Scientist: The target is a helix-turn-helix domain-containing protein from Streptomyces, and the binder is a nanobody, each numbered sequentially along its chain.

Target: MARWAELPAGLDRRERQLVVQLRRLKDHSGLSLSALGARTGYSRSSWERYLSGRAPVPRAAVIGLAEACGVDPTRLLALHEVATEHRAGPPRSSRTSGGRGHQPAKARKARGAAMEPI

Starting design: EVQLVESGGGVVQPGGSLRLSCAASGSIPSEYVMAWYRQAPGKQRELVALITTRGNTFSADSVKGRFTISRVNAKDTVYLQMNSLRPEDTALYYCYMFSFGDDDFGDYWGQGTLVTVSS

Predicted complex (target, then binder):
Amino acid sequence: MARWAELPAGLDRRERQLVVQLRRLKDHSGLSLSALGARTGYSRSSWERYLSGRAPVPRAAVIGLAEACGVDPTRLLALHEVATEHRAGPPRSSRTSGGRGHQPAKARKARGAAMEPI
Amino acid sequence: EVQLVESGGGVVQPGGSLRLSCAASGSIPSEYVMAWYRQAPGKQRELVALITTRGNTFSADSVKGRFTISRVNAKDTVYLQMNSLRPEDTALYYCYMFSFGDDDFGDYWGQGTLVTVSS
């Protein structure tokens, strides 16, 4: 297993769980960050930020990592949805605001269009 | 331990609808998600939809617009409303729970309920 730097102490517990599981899957796969970038359409630098806990991991990146590693994405998606719920605050009936945020086009094979999500 | 019991499977004509349910019982973990998987003969098991305890959902592209996952908060029960059914939806449908709290970490599977779509 590759040695990882400590995650930020203030990182939300649920996002921490997601990043830990993403790190474990990447380590088990043997993929470098560059190889992961080539397979998922997110840059090496984006993956570095995601796996260091410095940027929220997009759903498409979670799915892309699971696909690149040949594993079922369900556990990672579950952790991602829970982490997203935490950032959104308490549950309400409210709708999303006008912007859809940083979801790349779903299920598209043209991964270049999602190279630098926020 | 958690036990998952599915119901609602059956035989239906193309274009028809079914509603599957899955009740979780036992020592329900503090943090979990529930999902539906399906496995058609000769195929790999695939995720159909998942739902969090707060109601956020994900659905596979193959079923978006036709299947809706939902839950009743007080019952630890989830439903899969399946509309506009097609022969390719024929499969054994499994309830699934993934627990990830400090009190429990692991996977739970139901035994499955068969859905057959044929004329």
């Amino acid at each position: 297993m590759a040695r990882w730097a400590e995650l930020p102490a203030g990182l939300d517990r649920r996002e921490r769980q997601l990043v830990v599981q993403l790190r474990r899957l990447k380590d088990h796969s043997g993929l470098s960050l560059s190889a992961l970038g080539a397979r998922t359409g997110y840059s090496r630098s984006s993956w570095e930020r995601y796996l260091s806990g410095r940027a929220p991991v997009p759903r498409a990146a979670v799915i892309g990592l699971a696909e690149a590693c040949g594993v079922d994405p369900t556990r990672l998606l579950a952790l991602h949805e829970v982490a997203t719920e935490h950032r959104a605050g308490p549950p309400r009936s409210s709708r999303t605001s006008g912007g859809r945020g940083h979801q790349p086009a779903k299920a598209r094979k043209a991964r270049g269009a999602a190279m630098e999500p926020i | 331990e958690v036990q998952l019991v599915e119901s609602g499977g059956g035989v239906v004509q193309p274009g028809g609808s079914l509603r599957l349910s899955c009740a979780a019982s036992g020592s329900i973990p503090s943090e979990y998600v529930m999902a539906w998987y399906r496995q058609a003969p000769g195929k790999q098991r695939e995720l159909v939809a998942l739902i969090t305890t707060r109601g956020n959902t994900f659905s596979a592209d193959s079923v978006k617009g036709r299947f809706t996952i939902s839950r009743v908060n007080a019952k630890d029960t989830v439903y899969l409303q399946m509309n506009s059914l097609r022969p390719e939806d024929t499969a054994l449908y499994y309830c699934y729970m993934f627990s990830f709290g400090d009190d429990d970490f692991g996977d739970y599977w139901g035994q499955g309920t068969l859905v057959t779509v044929s004329s």

How does the design sit?

Colleague: The structures and binding effects we discuss all come from prediction, not measurement. The binder lies across a mostly helical surface. Its CDR3 meets the target's nonpolar Ala78, Leu79 and Val82 and the basic Arg13 and Arg75. CDR1 reaches Arg13 and Arg14, CDR2 faces the acidic Glu81 and Glu85, and the framework rests against Asp72 and Thr74.

Scientist: Substitutions are all in the binder. In the first trial, what does Gly101Leu do to the strength of the complex?

Colleague: It is predicted to weaken it. Gly101 in CDR3 has no lasting contact with the target, yet with leucine no reliable pose emerges. The loop may need glycine's flexibility, or lack room for a side chain.

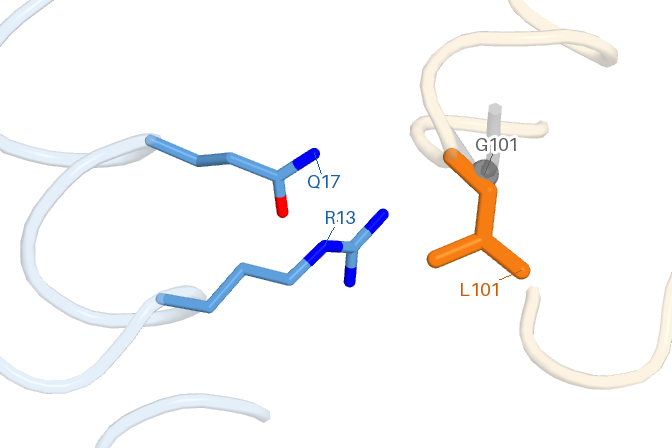
Gly101Leu near the target's Arg13 and Gln17, with the old side chain gray, the new one orange and target residues blue. Throughout, dashed lines are the polar contacts of just the one model drawn; only those that persist from model to model count as bonds in the text.

Scientist: Would Phe100Ile make the binder better?

Colleague: Probably not; it looks worse in the prediction. Phe100 in CDR3 covers the target's Leu79 and Val82, and its backbone hydrogen-bonds to Gln17. Isoleucine leaves the placement uncertain. It is still hydrophobic, but branching next to the backbone may suit this loop poorly.

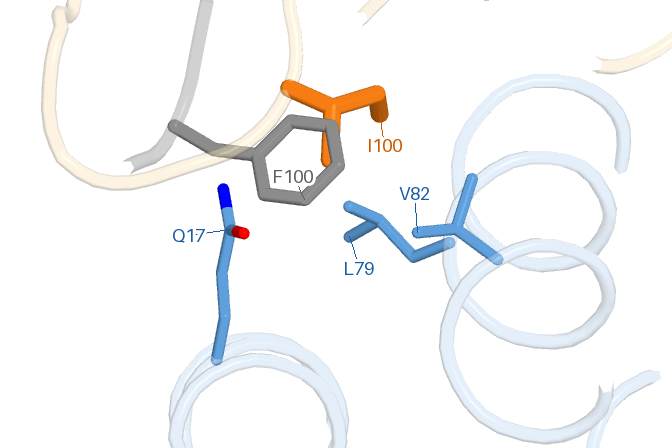
Phe100Ile with the target's Gln17, Leu79 and Val82.

Scientist: Is binding lower or higher after Arg54Lys?

Colleague: Neither; predicted binding is essentially the same. Arg54 in CDR2 hydrogen-bonds to the backbone of the target's Glu85 and Gly89 and touches Glu85, Pro90 and Pro91. Lysine keeps only the Glu85 contact as the pose shifts, so the others seem dispensable. The starting design remains the running best.

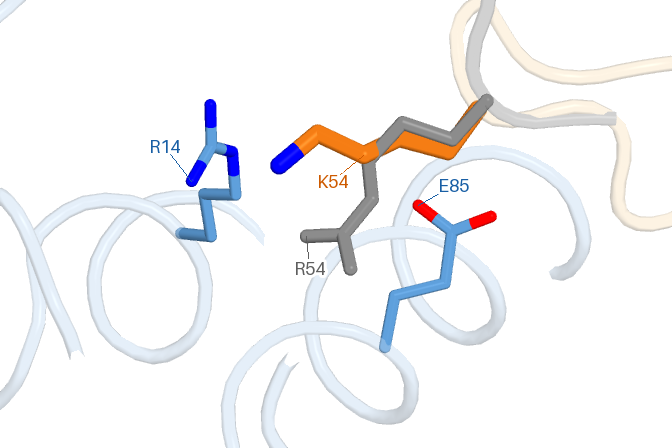
Arg54Lys with the target's Arg14 and Glu85.

Scientist: What is the impact of Thr52Lys on binding strength?

Colleague: Predicted binding strength decreases. Thr52 in CDR2 nestles against the target's Glu81 and Glu85, hydrogen-bonding to the latter. Lysine would complement their charge, but yields no dependable pose. It may simply be too long for the space.

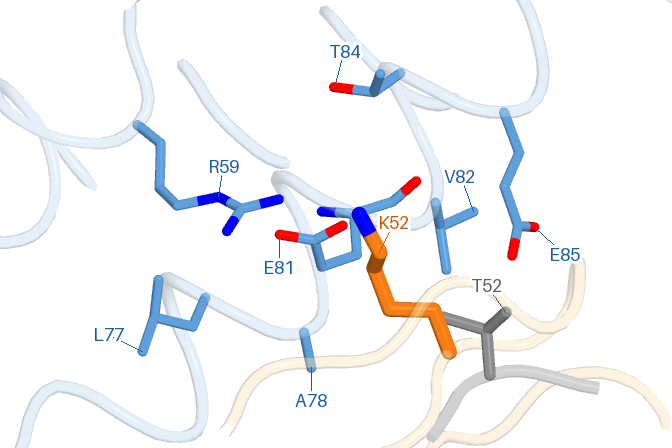
Thr52Lys among target residues including Glu81, Val82 and Glu85.

Scientist: Is the Phe98Leu variant an upgrade or a downgrade?

Colleague: A predicted upgrade, and it becomes the running best. Phe98 in CDR3 lies against the target's Arg75, Ala78 and Leu79; leucine keeps Arg75 and Ala78. The smaller side chain may let the binder settle differently: its Glu31 gains a hydrogen bond to His86, Leu50 meets Glu81 and Phe100 meets Arg14, although Tyr37 loses its hydrogen bond to Asp72.

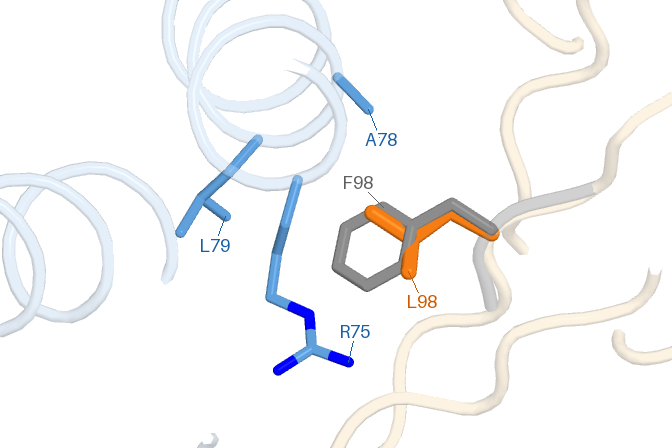
Phe98Leu with the target's Arg75, Ala78 and Leu79.

Scientist: What does Asn56Gln do to the complex?

Colleague: It weakens it, by prediction. In the running best, Asn56 of CDR2 hydrogen-bonds to the target's Glu81 and touches Glu85. Glutamine only grazes His86, and the binder's Thr52 also loses packing against Glu85. The amide is the same, so the extra length probably misplaces it.

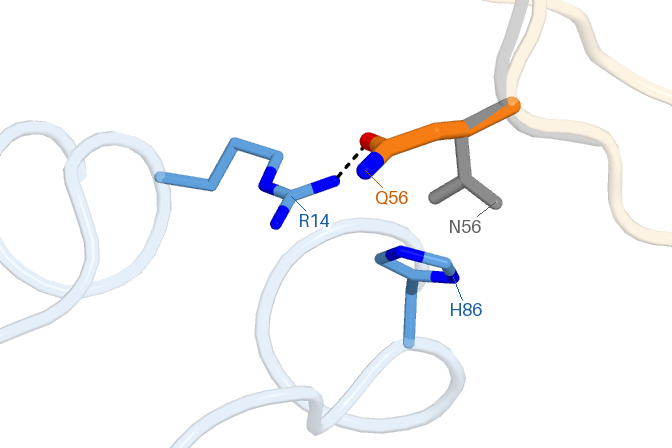
Asn56Gln with the target's Arg14 and His86.

Scientist: Would Phe58Arg improve the binder?

Colleague: Probably, yes; the prediction makes it the new running best. Phe58 in CDR2 leans on the target's Arg59 and Leu77. Arginine instead forms a salt bridge with Glu81, which seems to outweigh the like charge of nearby Arg59. In the adjusted pose, the binder's Asn56 hydrogen-bonds to Glu85 and Tyr96 reaches Ala78, while Glu31 lets go of Arg14 and His86.

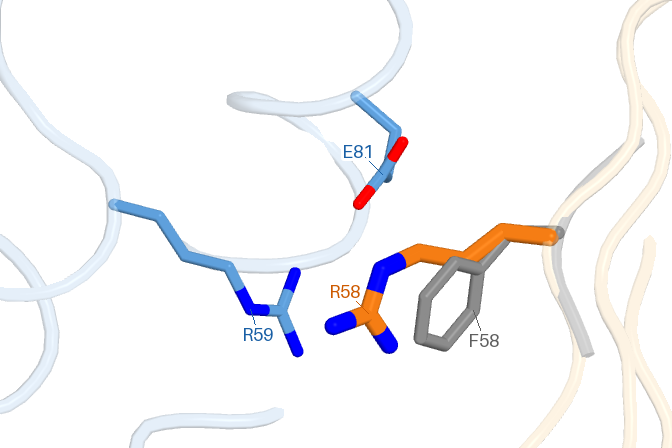
Phe58Arg with the target's Arg59 and Glu81.

Scientist: Is binding lower or higher after Phe105Val?

Colleague: Much lower, as modelled. Phe105 in CDR3 now spans the target's Gln17, Gln21, Arg75 and Leu79. Valine still touches Gln17 and Leu79, with a backbone hydrogen bond to Arg75, but the binder's Asp107 loses its salt bridge to that arginine. Valine may cover too little of the patch without offering a polar side chain in exchange.

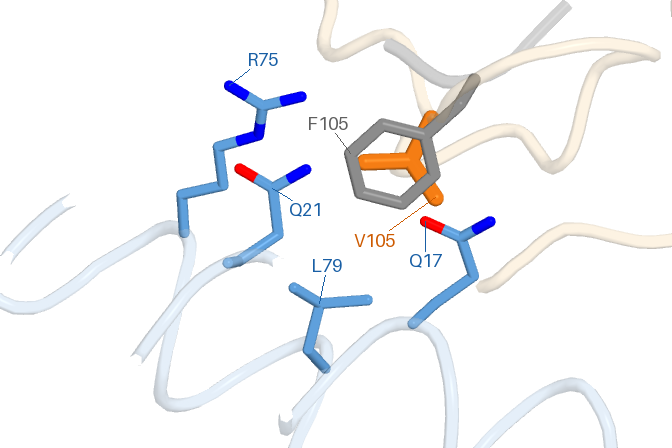
Phe105Val with the target's Gln17, Gln21, Arg75 and Leu79.

Scientist: How does Phe100Leu affect binding strength?

Colleague: Computed binding strength increases, and this variant takes over as the running best. Phe100 at this stage touches the target's Arg14, Leu79 and Val82. Leucine gives up Leu79 but adds backbone hydrogen bonds to Arg14 and Gln17, and the binder's Glu31 regains its salt bridge with Arg14. Leucine branches farther from the backbone than isoleucine, which may explain their different outcomes, though isoleucine appears in an earlier design.

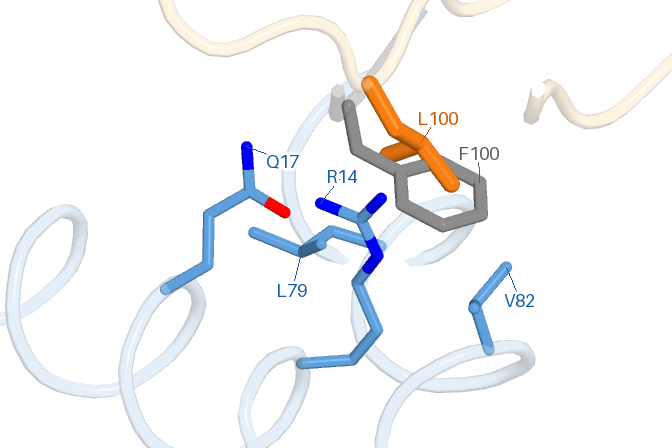
Phe100Leu with the target's Arg14, Gln17, Leu79 and Val82.

Scientist: Is Arg54Tyr an upgrade or a downgrade?

Colleague: A downgrade, in the prediction. Arg54 by now touches only the target's Glu85, and tyrosine makes no persistent contact at all. Since lysine is tolerated, a flexible, positive side chain probably suits this acidic neighbor better than a ring.

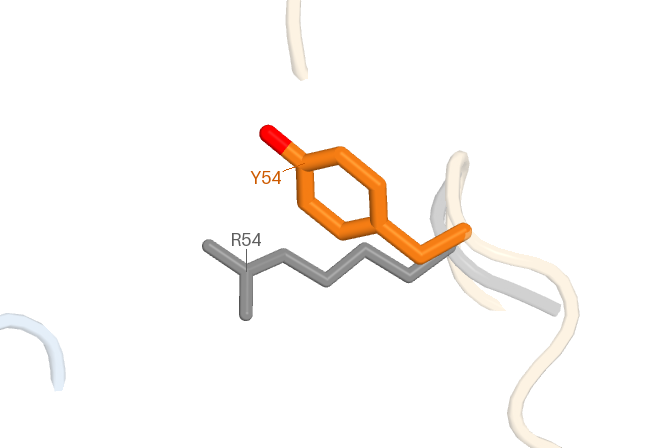
Close-up of Gly106's fellow binder position 54 carrying Arg54Tyr, with no target residue near enough to draw.

Scientist: What does Gly106Glu do to the strength of the complex?

Colleague: It is predicted to strengthen it, and joins the running best. Gly106 in CDR3 only brushes the target's Arg75, and glutamate has no stable partner. As the pose moves, the binder's Gly101 gains a backbone hydrogen bond to Arg14, while Leu100 loses its backbone bonds and Val33 leaves Val82. These contacts don't explain the gain; loop shape or attraction to the basic surface might.

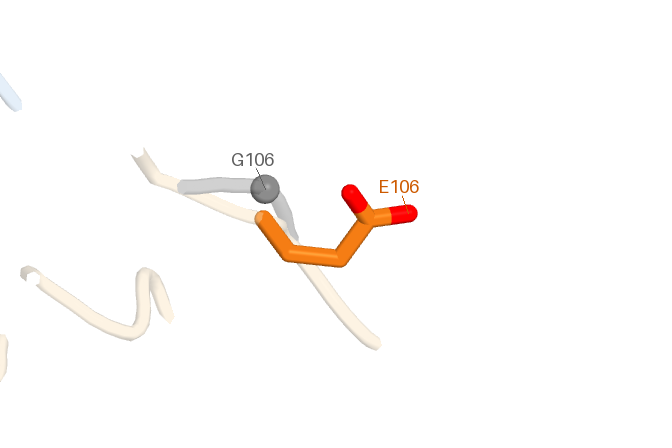
Gly106Glu, with no target residue within drawing range.

Scientist: Would Arg58Ile make the binder better?

Colleague: Probably not; the modelled binding is far worse. Isoleucine still touches the target's Glu81 and picks up Arg95, but cannot form arginine's salt bridge. Relief from the like charge of Arg59 apparently does not compensate. With phenylalanine also behind arginine, pairing with Glu81 looks like this position's main job.

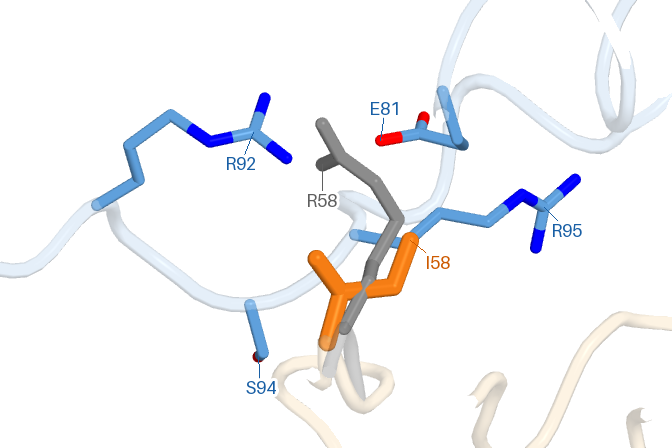
Arg58Ile with the target's Glu81, Arg92, Ser94 and Arg95.

Scientist: Is binding lower or higher after Tyr96Asn?

Colleague: Predicted binding is far lower. Tyr96, at the base of CDR3, rests against the target's Thr74 and Ala78. Asparagine trades that for a hydrogen bond to Arg75, and the binder adopts a different pose. The broad ring may be what seats it against those small residues.

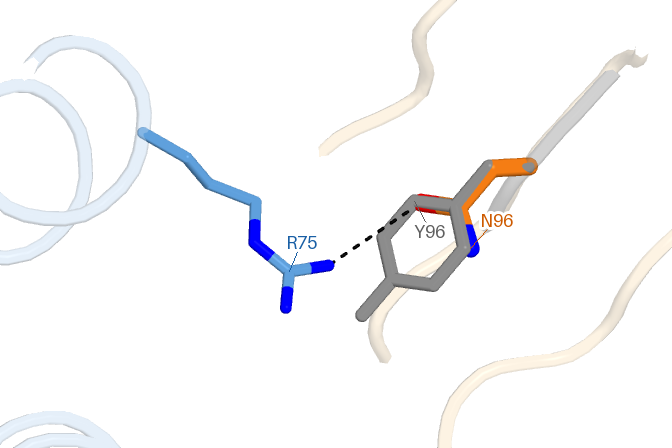
Tyr96Asn with the target's Arg75.

Scientist: What is the impact of Glu31Lys?

Colleague: Expected binding strength drops sharply. Glu31 in CDR1 forms a salt bridge with the target's Arg14, despite sitting near Glu85. Lysine hardly reaches Arg14, and the binder's Arg54 and Phe105 slip off Glu85 and Arg75 respectively. Reversing the charge probably turns attraction to Arg14 into repulsion.

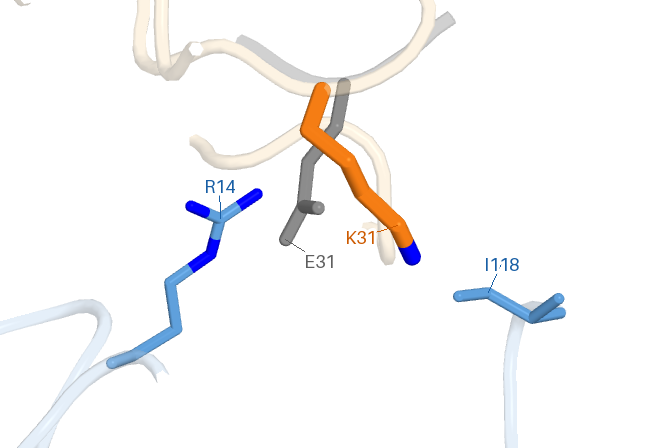
Glu31Lys with the target's Arg14 and Ile118.

Scientist: Is Leu50Tyr an upgrade or a downgrade?

Colleague: A large predicted downgrade. Leu50 in CDR2 sits against the target's Glu81. Tyrosine keeps that contact and adds a hydrogen bond, so the contacts alone don't account for the loss. The pose shifts, and the ring may crowd a spot that the binder's Arg58 also uses.

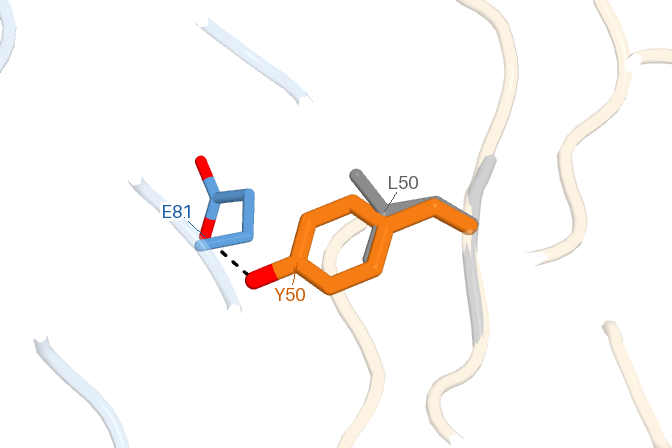
Leu50Tyr with the target's Glu81.

Scientist: What does Tyr96Met do to the complex?

Colleague: The prediction is that it weakens it, though less than asparagine. Methionine only skims the target's Thr74 and Ala78, where tyrosine sits firmly. New backbone hydrogen bonds, from the binder's Asp104 to Gln17 and Phe105 to Arg75, don't make up the difference. Hydrophobicity seems to help here, with the ring's shape adding more.

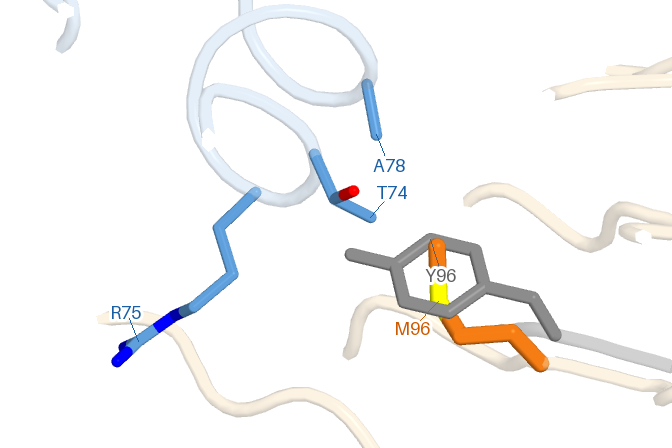
Tyr96Met with the target's Thr74, Arg75 and Ala78.

Scientist: Would Phe105Ser make the binder better?

Colleague: Probably not; it looks unchanged in the prediction, so the running best stands. Serine gives up the ring's packing against the target's Gln21, Arg75 and Leu79, but hydrogen-bonds to Arg75 through both backbone and side chain. The binder's Asp104 also gains a backbone bond to Gln17. These may offset the lost packing. Asp107 loses its salt bridge, as it does with valine in an earlier design, so that loss alone is unlikely to explain valine's result.

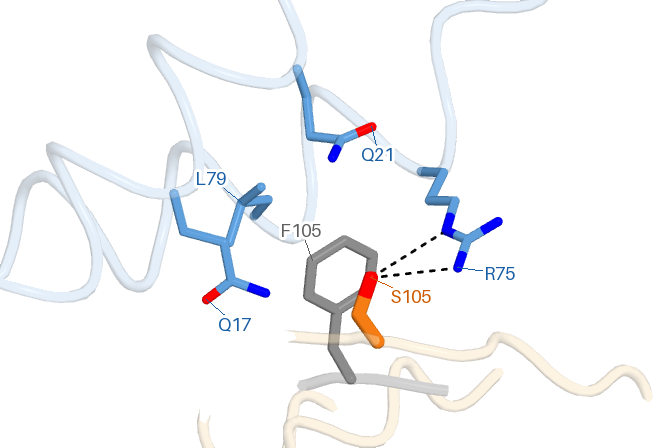
Phe105Ser with the target's Gln17, Gln21, Arg75 and Leu79.

Scientist: Is binding lower or higher after Asp107Glu?

Colleague: Neither; computed binding is about the same, and aspartate stays. The longer glutamate in CDR3 lies against the target's Arg75 without the salt bridge, while the binder's Phe105 trades Arg75 for Gln17. Again, that bridge seems replaceable.

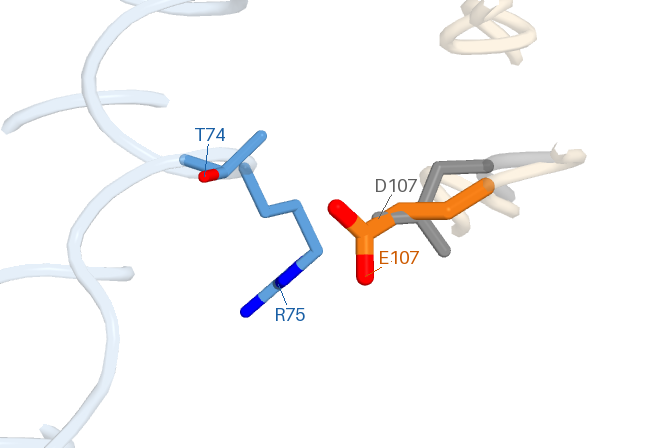
Asp107Glu with the target's Thr74 and Arg75.

Scientist: Which design comes out best overall?

Colleague: The one carrying Phe58Arg + Phe98Leu + Phe100Leu + Gly106Glu. It is predicted to bind far better than the starting design, with a confidently modelled interface.

Final design: EVQLVESGGGVVQPGGSLRLSCAASGSIPSEYVMAWYRQAPGKQRELVALITTRGNTRSADSVKGRFTISRVNAKDTVYLQMNSLRPEDTALYYCYMLSLGDDDFEDYWGQGTLVTVSS

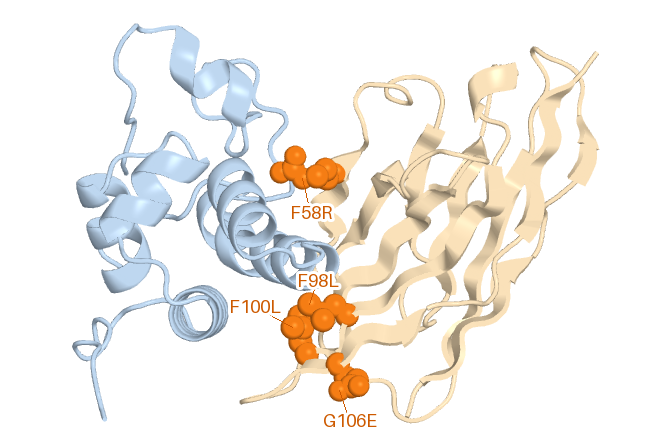
The final complex, target pale blue and binder pale orange, with side chains that differ from the start as orange spheres.

Scientist: So what does this target want from a binder?

Colleague: The predictions favor a nonpolar center with matched charges around it. In the center, the binder's Tyr96 supplies a ring against the target's Thr74 and Ala78. Leucine does better than phenylalanine at 98, over Ala78 and Leu79, and at 100, against Arg14 and Val82. Position 105 accepts either a broad ring or a serine that hydrogen-bonds to Arg75.

On the target's basic side, the models favor the binder's Glu31 opposite Arg14. Asp102 pairs with Arg13, though no trial tests it, and 107 takes either acid. Glutamate at 106 helps for reasons that remain unclear. On the acidic side, they favor Arg58 paired with the target's Glu81, Leu50 beside it, short polar Thr52 and Asn56 at Glu85, and arginine or lysine at 54.

They argue against bulkier side chains at binder positions 50, 52, 56 and 101, isoleucine at 100, valine at 105 and tyrosine at 54. They also disfavor removing the ring at 96, reversing the charge at 31 or losing it at 58. An added hydrogen bond or a complementary charge seems to help only where the side chain also fits.